# Side-chain swaps in a nanobody against a cupin protein

A tryptophan on a β-strand, with its broad indole ring, was the most distinctive residue of this site. The target was a cupin type-2 domain-containing protein from Bacteroidota, and the binder was a nanobody. Every structure and outcome here reflects a model's prediction of the interface, and none came from an experiment.

Target sequence: MNFKDIHTNEKDLETKILFTPNDGKAIAIRLANQAILKEHITTVPAFLICISGETLYEDEQGKSILLKNGDFTSIEPNVKHWLKAISESHLLLLK

Starting nanobody: DVQLQASGGGSVQAGGSLRLSCVASQNISRFISMGWYRQVPGSQRERVALIFSGYLNYAGSVEGRFTISRDNAKNSIYLQMNNLKPEDSAVYYCRAFNGNQYWGQGTQVTVSS

A model of the two together, with the target as the first chain:
């Protein structure tokens, strides 16, 4: 899902709540080209946003997303997931 | 349109081996991620083994026993399953991803104690 696709575009100002963090943390992530974040879990719900680049997100339950500029996904707690940067990527993690 | 044809399932005694095959209708080099998932009725589908961008990814429960491989000339991937256990019994699905997901019909693996 992409930030460009969540609004109706019927008003000059539209807002939508995408995620309410449990811990109130925003974490900047940089992945070098071809870098792998090996499989792990989070114990709380998280929200991952691709700012730039291309990153594959996959989880052990069959969810796969190629995250590009403006793409986002939720991260299910206690589900193993991993990342692969297809190109150098900058991401924002909210938790 | 992408079609995946999985085969090689069957019944085997514990400790035995099976080799699964999955043939794609398109050149498999176009997929970012390919591999195998399995499902027992009433449970969530779980990852078994994946190939993505030259990296091999295995579930911990199968590491050292299962080997995923690829043959680009035959548009195929394989899962060699050795030292099979009753808990490996499931329907095994071949899956490919290129931004869209494609699933095969599945092949049953049954391991008796």
């Amino acid at each position: 899902m992409n930030f460009k696709d969540i609004h109706t575009n019927e008003k000059d100002l539209e807002t939508k709540i995408l995620f309410t963090p449990n811990d109130g943390k925003a974490i900047a992530i940089r992945l070098a080209n071809q870098a792998i974040l090996k499989e792990h879990i989070t114990t709380v719900p998280a929200f991952l946003i691709c700012i730039s680049g291309e990153t594959l997100y996959e989880d052990e339950q069959g969810k796969s997303i190629l995250l590009k500029n403006g793409d986002f996904t939720s991260i299910e707690p206690n589900v193993k997931h991993w990342l692969k940067a297809i190109s150098e990527s900058h991401l924002l993690l909210l938790k | 349109d992408v079609q995946l044809q999985a085969s090689g399932g069957g019944s085997v005694q514990a400790g035995g081996s099976l080799r699964l095959s999955c043939v794609a209708s398109q050149n498999i080099s176009r997929f970012i991620s390919m591999g195998w998932y399995r499902q027992v009725p009433g449970s969530q589908r779980e990852r078994v083994a994946l190939i993505f961008s030259g990296y091999l990814n295995y579930a911990g429960s199968v590491e050292g026993r299962f080997t995923i491989s690829r043959d680009n000339a035959k548009n195929s991937i394989y899962l060699q399953m050795n030292n099979l256990k009753p808990e490996d019994s499931a329907v095994y699905y071949c899956r490919a991803f290129n931004g869209n997901q494609y699933w095969g019909q599945g092949t049953q693996v049954t391991v008796s104690s």

Residues are numbered sequentially along each chain, not by an antibody scheme.

At the start, the target's Trp82 lay against the binder's Arg47, Leu50, Phe52 and Asn57. The target's Glu58 formed a hydrogen bond with binder Ser33 and a salt bridge with binder Arg95, while the binder's Phe97 covered target Leu56, Ser64, Ile65 and Leu66.

## Y55W + R95K

For this binder, Y55W + R95K was predicted to help binding. In CDR2, Trp55 kept the old tyrosine's contact with target Ile36 and also reached Trp82 and Lys84. In CDR3, Lys95 lost the salt bridge to target Glu58 but retained hydrogen bonds to Ser64 and the Gly62 backbone. The binder's Tyr37 gained a hydrogen bond to the target's Asp59 backbone. The wider ring may have contributed, though neither swap was tested alone. This mutant became the running best.

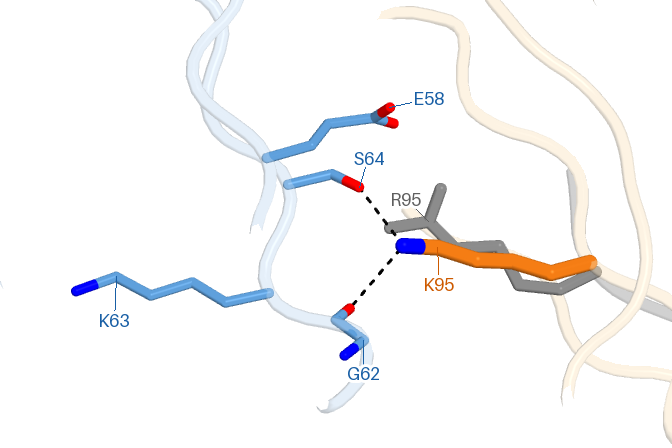
R95K is shown near target Glu58, Gly62, Lys63 and Ser64, with the old side chain gray, the new one orange and target residues blue. The close-ups each come from a single predicted structure, whose polar contacts are dashed; a bond that most other predictions lack is treated as absent in the text.

## R30T

When R30T was introduced into the running best, modelled binding was essentially unchanged. Neither arginine nor threonine at this CDR1 position made a lasting contact with the target, which probably explained the indifference. Arg30 stayed.

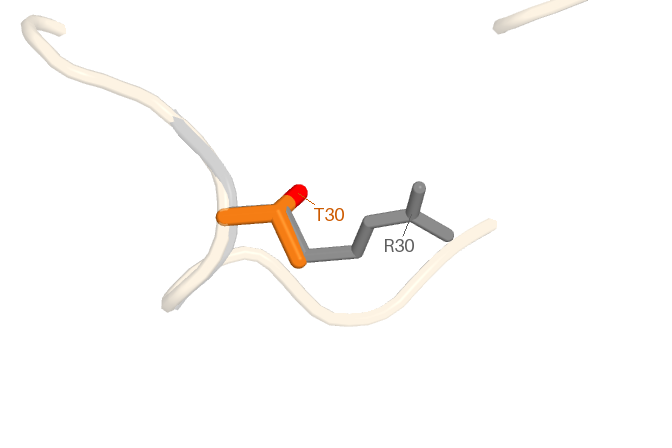
R30T is shown with no target residue close enough to draw.

## F52L

F52L left the nanobody a stronger binder in the prediction. In CDR2, Phe52 had touched target Leu56, Glu58 and Lys84, whereas leucine kept only Leu56. The binder's Trp55 also lost Lys84, but Ser53 gained a backbone hydrogen bond to it. A smaller hydrophobic side chain may have let the loop settle against the target strand. The swap was carried forward.

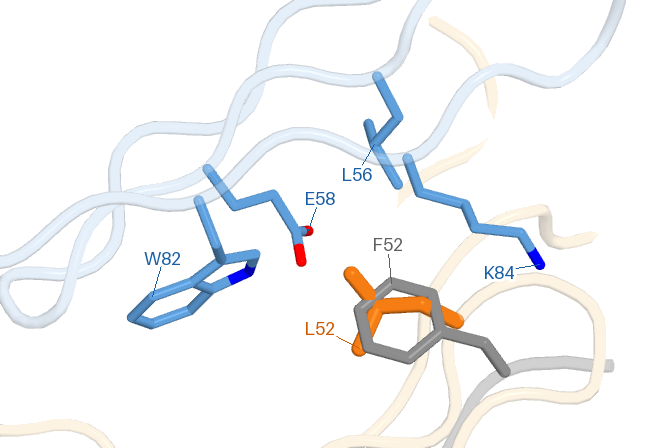
F52L is shown beside target Leu56, Glu58, Trp82 and Lys84.

## L50F + F97L

L50F + F97L was flagged for a large predicted loss of affinity. The model could not place the mutant reliably, so no new contacts could be read. A ring at binder position 50 may have crowded target Trp82, or leucine at 97 may have covered too little of the Leu56–Leu66 patch. Both swaps were dropped.

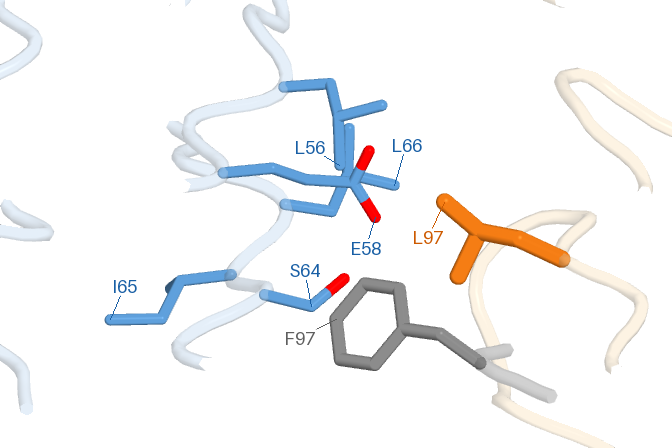
F97L is shown with target Leu56, Glu58, Ser64, Ile65 and Leu66.

## S33Y + L50T

The S33Y + L50T mutant was computed to bind far worse than the running best, and its position on the target was uncertain. Tyrosine put a bulky ring where CDR1's serine had bonded to target Glu58, and threonine offered Trp82 less nonpolar surface than leucine. Either could have been responsible, and neither was kept.

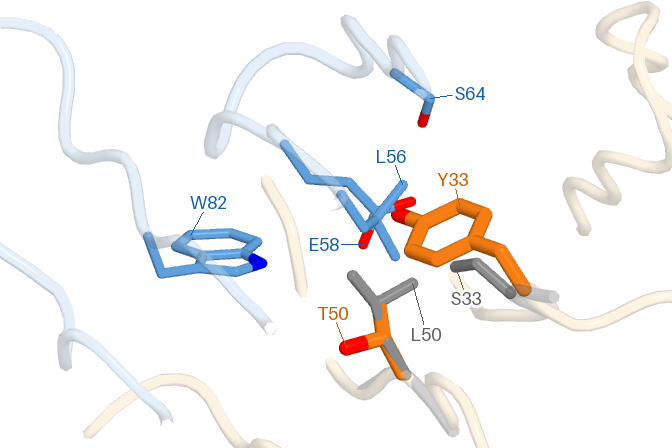
S33Y + L50T is laid onto the earlier pose, near target Leu56, Glu58, Ser64 and Trp82.

## S53R

For this binder, S53R was neutral in the prediction. Ser53 had made a backbone hydrogen bond to target Lys84, while arginine only grazed Gln34, Lys84 and Ile86. The contacts did not explain why losing that bond cost so little. The running best was unchanged.

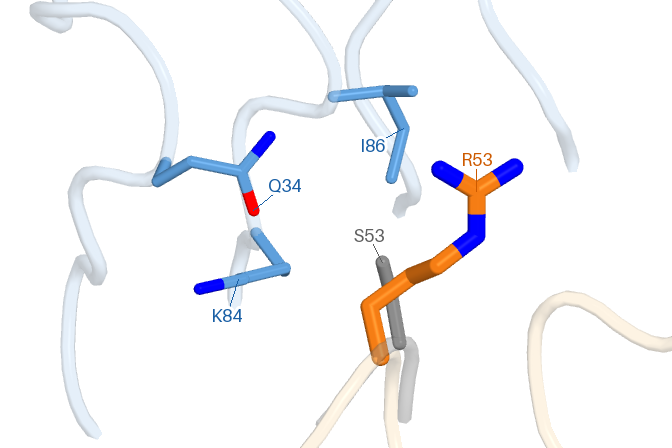
S53R is shown near target Gln34, Lys84 and Ile86.

## N57K + K95D

With N57K + K95D introduced, predicted binding was greatly weakened, and no dependable arrangement emerged. The binder's Asn57 had rested on target Trp82, and Lys95 had bonded to Gly62 and Ser64. Aspartate cannot donate those hydrogen bonds and would bring negative charge near target Glu58, a plausible cause that was not separated from N57K. The pair was discarded.

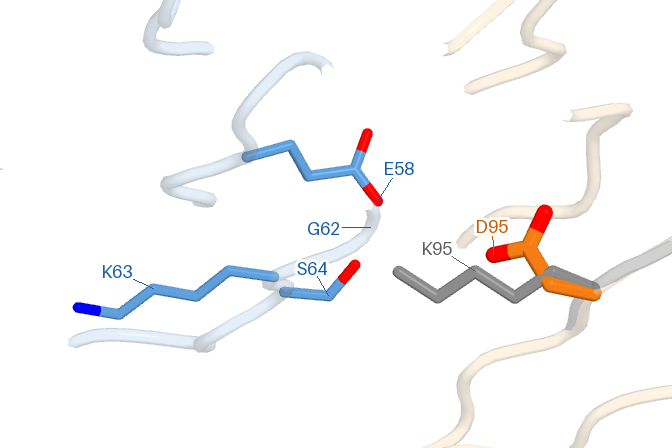
K95D is laid onto the earlier pose, beside target Glu58, Gly62, Lys63 and Ser64.

## N57F + F97S

N57F + F97S left a much weaker binder in the model. Phe57 lost the asparagine's contact with target Trp82 and only brushed Glu39. Ser97 formed a hydrogen bond to target Ser64 but gave up the phenylalanine's broad packing. The binder's framework also lost hydrogen bonds from Tyr37 and Arg45 to the backbone of target Asp59 and Gln61. New contacts from binder Ile32 and Leu52 apparently could not compensate, and the mutant was set aside.

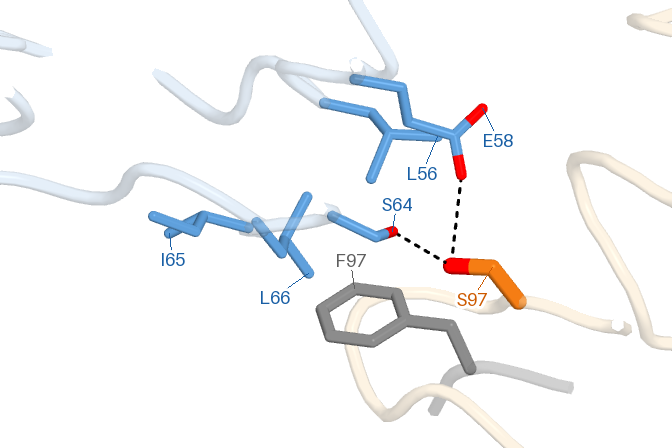
F97S is shown with target Leu56, Glu58, Ser64, Ile65 and Leu66.

## L50Y + S53T

L50Y + S53T drew a flag for a steep drop in expected affinity, with no trustworthy placement on the target. Since binder position 53 had tolerated arginine, the likelier culprit was a tyrosine crowding target Trp82 where Leu50 had fitted. This remained an inference, and neither swap was retained.

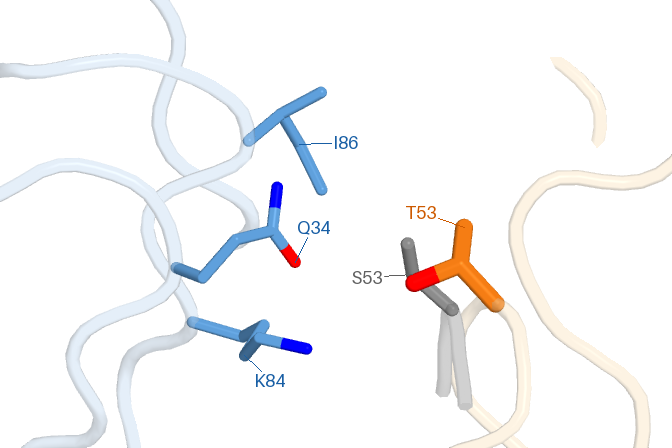
S53T is laid onto the earlier pose, near target Gln34, Lys84 and Ile86.

## S53G

The S53G mutant was predicted to bind about as well as the running best. Glycine made only glancing contact with target Lys84, but the binder's neighboring Leu52 took up a backbone hydrogen bond to it. The serine side chain therefore seemed dispensable, although it stayed in the design.

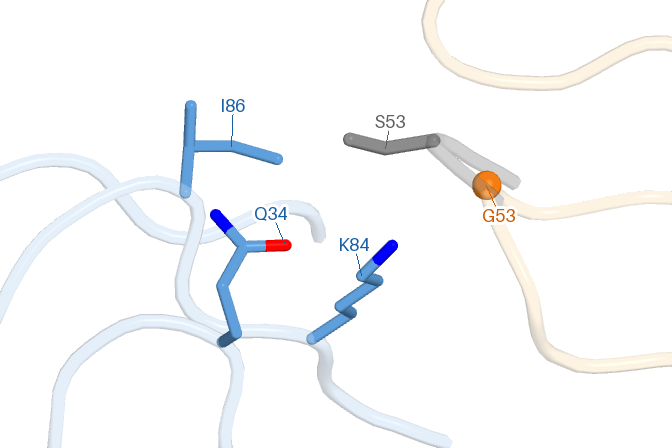
S53G is shown near target Gln34, Lys84 and Ile86.

## S33F

For this binder, S33F sharply hindered modelled binding. Phenylalanine lay against target Leu56, Glu58 and Ser64 but could not replace the serine's hydrogen bond to Glu58. The binder's Tyr37 switched its hydrogen bond from Asp59 to Glu58 and lost contact with Glu60, while Arg45 lost its bond to Gln61. The ring seemed to disturb a polar network that extra packing could not replace. Ser33 was retained.

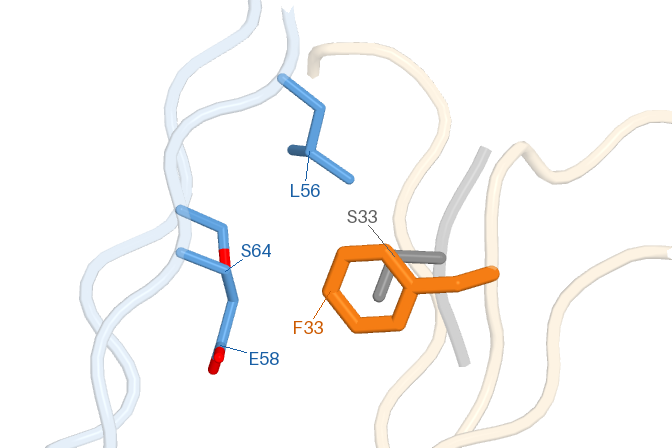
S33F is shown beside target Leu56, Glu58 and Ser64.

## L50G + Q101F

When L50G + Q101F was introduced, computed binding fell heavily. Glycine gave up Leu50's contact with target Trp82. In CDR3, Gln101 had skimmed target Gly62, Lys63 and Ser64, whereas Phe101 pressed on Leu56, Ser64 and Ile65. The nanobody shifted, and its Tyr37 lost contact with Asp59 and Glu60. The cavity, the new ring or both may have caused the movement. Neither swap was kept.

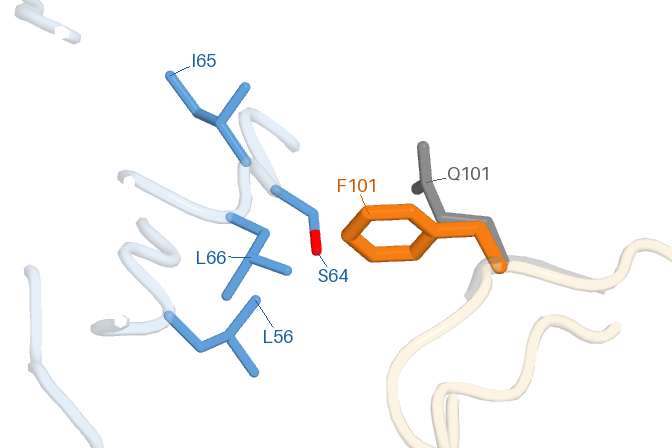
Q101F is shown near target Leu56, Ser64, Ile65 and Leu66, with the old binder laid onto the new pose.

## I32Y + W55D

I32Y + W55D left the nanobody a stronger predicted binder. In CDR1, Tyr32 kept the isoleucine's contact with target Leu66 and extended to Ile86. Asp55 gave up the tryptophan's contact with target Trp82, stayed against Ile36 and formed a salt bridge with Lys84. The binder's Leu52 also gained a backbone hydrogen bond to Lys84. Wider hydrophobic coverage and charge pairing were both plausible contributors. The mutant became the running best.

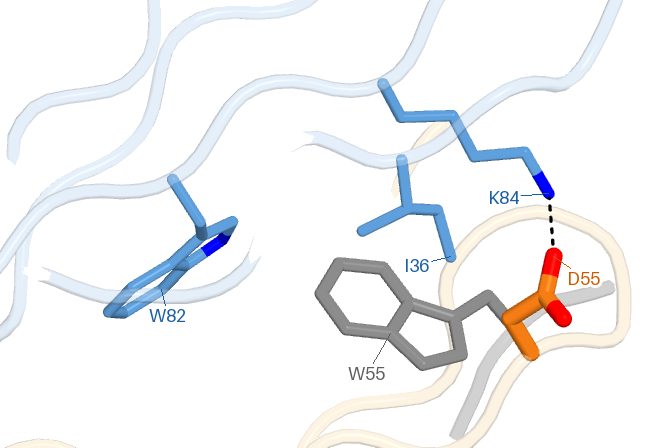
W55D is shown with target Ile36, Trp82 and Lys84.

## S33I + F97M

The flag on S33I + F97M was a large predicted affinity loss, and the model settled on no convincing complex. Isoleucine lacked the hydroxyl that had bonded to target Glu58, and flexible methionine replaced the flat ring over Leu56 and Leu66. Their effects could not be separated, and both were dropped.

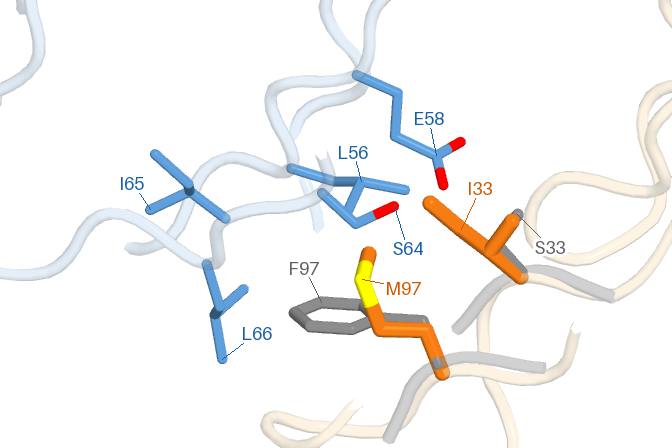
S33I + F97M is laid onto the earlier pose, near target Leu56, Glu58, Ser64, Ile65 and Leu66.

## S33K + Y58K

The S33K + Y58K mutant was expected to bind far worse than the running best, and it could not be positioned with confidence. The binder's Tyr58, in CDR2, had only grazed target Glu39. Lysine at 33 could in principle have paired with target Glu58, but was perhaps too long for the serine's space. The pair was not carried forward.

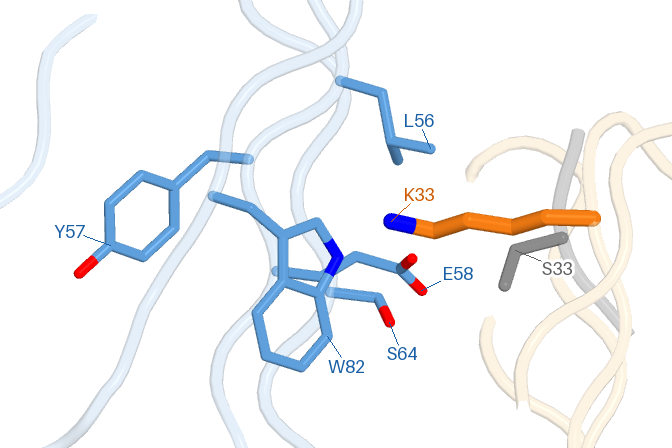
S33K is laid onto the earlier pose, beside target Leu56, Tyr57, Glu58, Ser64 and Trp82.

## N57H

For this binder, N57H strongly hindered predicted binding. Asparagine had rested on target Trp82, but histidine held no consistent contact. The binder's Tyr37, Leu52 and Asp55 also lost contacts with target Asp59, Lys84 and Ile36, respectively. Together with the phenylalanine and lysine mutants, this suggested a poor fit for larger side chains here. Asn57 stayed.

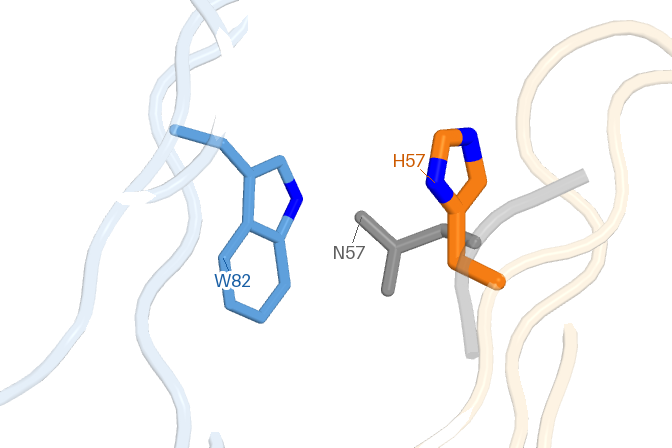
N57H is shown beside target Trp82.

## L50E + F97I

With L50E + F97I introduced, modelled binding was severely weakened, and the binding geometry was unresolved. Glutamate placed a charge where leucine had met target Trp82, while branched isoleucine probably covered the Leu56–Leu66 patch less well than phenylalanine. Neither effect was isolated, and neither swap was kept.

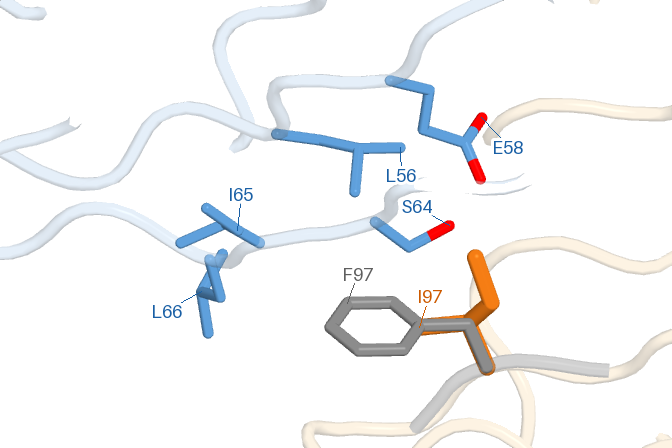
F97I is laid onto the earlier pose, near target Leu56, Glu58, Ser64, Ile65 and Leu66.

## The final design

The overall best carried I32Y + F52L + Y55D + R95K relative to the start. It was predicted to bind far better than the starting nanobody, with a confidently modelled interface.

Final sequence: DVQLQASGGGSVQAGGSLRLSCVASQNISRFYSMGWYRQVPGSQRERVALILSGDLNYAGSVEGRFTISRDNAKNSIYLQMNNLKPEDSAVYYCKAFNGNQYWGQGTQVTVSS

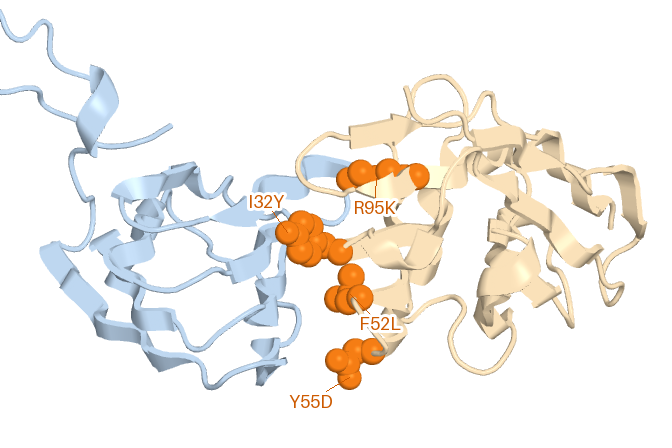
The final complex is shown with the target pale blue, the binder pale orange and the side chains that differ from the start as orange spheres.

## What this target wants from a binder

The predictions favored binder Leu50 and compact Asn57 against target Trp82, small polar Ser33 beside Glu58, and aromatic Phe97 over the Leu56–Leu66 patch. The evidence was firmest at 33 and 57, where single swaps to rings were very costly. Every mutant at 50 or 97 also fared far worse, but each carried a second swap.

Leucine was preferred to phenylalanine at binder position 52. The favored pairs supplied Tyr32 against target Leu66 and Ile86, Asp55 opposite Lys84, and Lys95 as a hydrogen-bond donor to Gly62 and Ser64. Framework residues Tyr37, Arg45 and Arg47 held the target's Asp59–Gly62 turn, with Arg47 also pairing with Glu39. Binder positions 30 and 53 tolerated the single swaps tried.

The predictions argued against bulk at 33 or 57 and, less directly, against replacing Leu50 or Phe97 or placing an acid at 95. Added packing was not favored when it came with the loss of the framework's hydrogen bonds to the target backbone.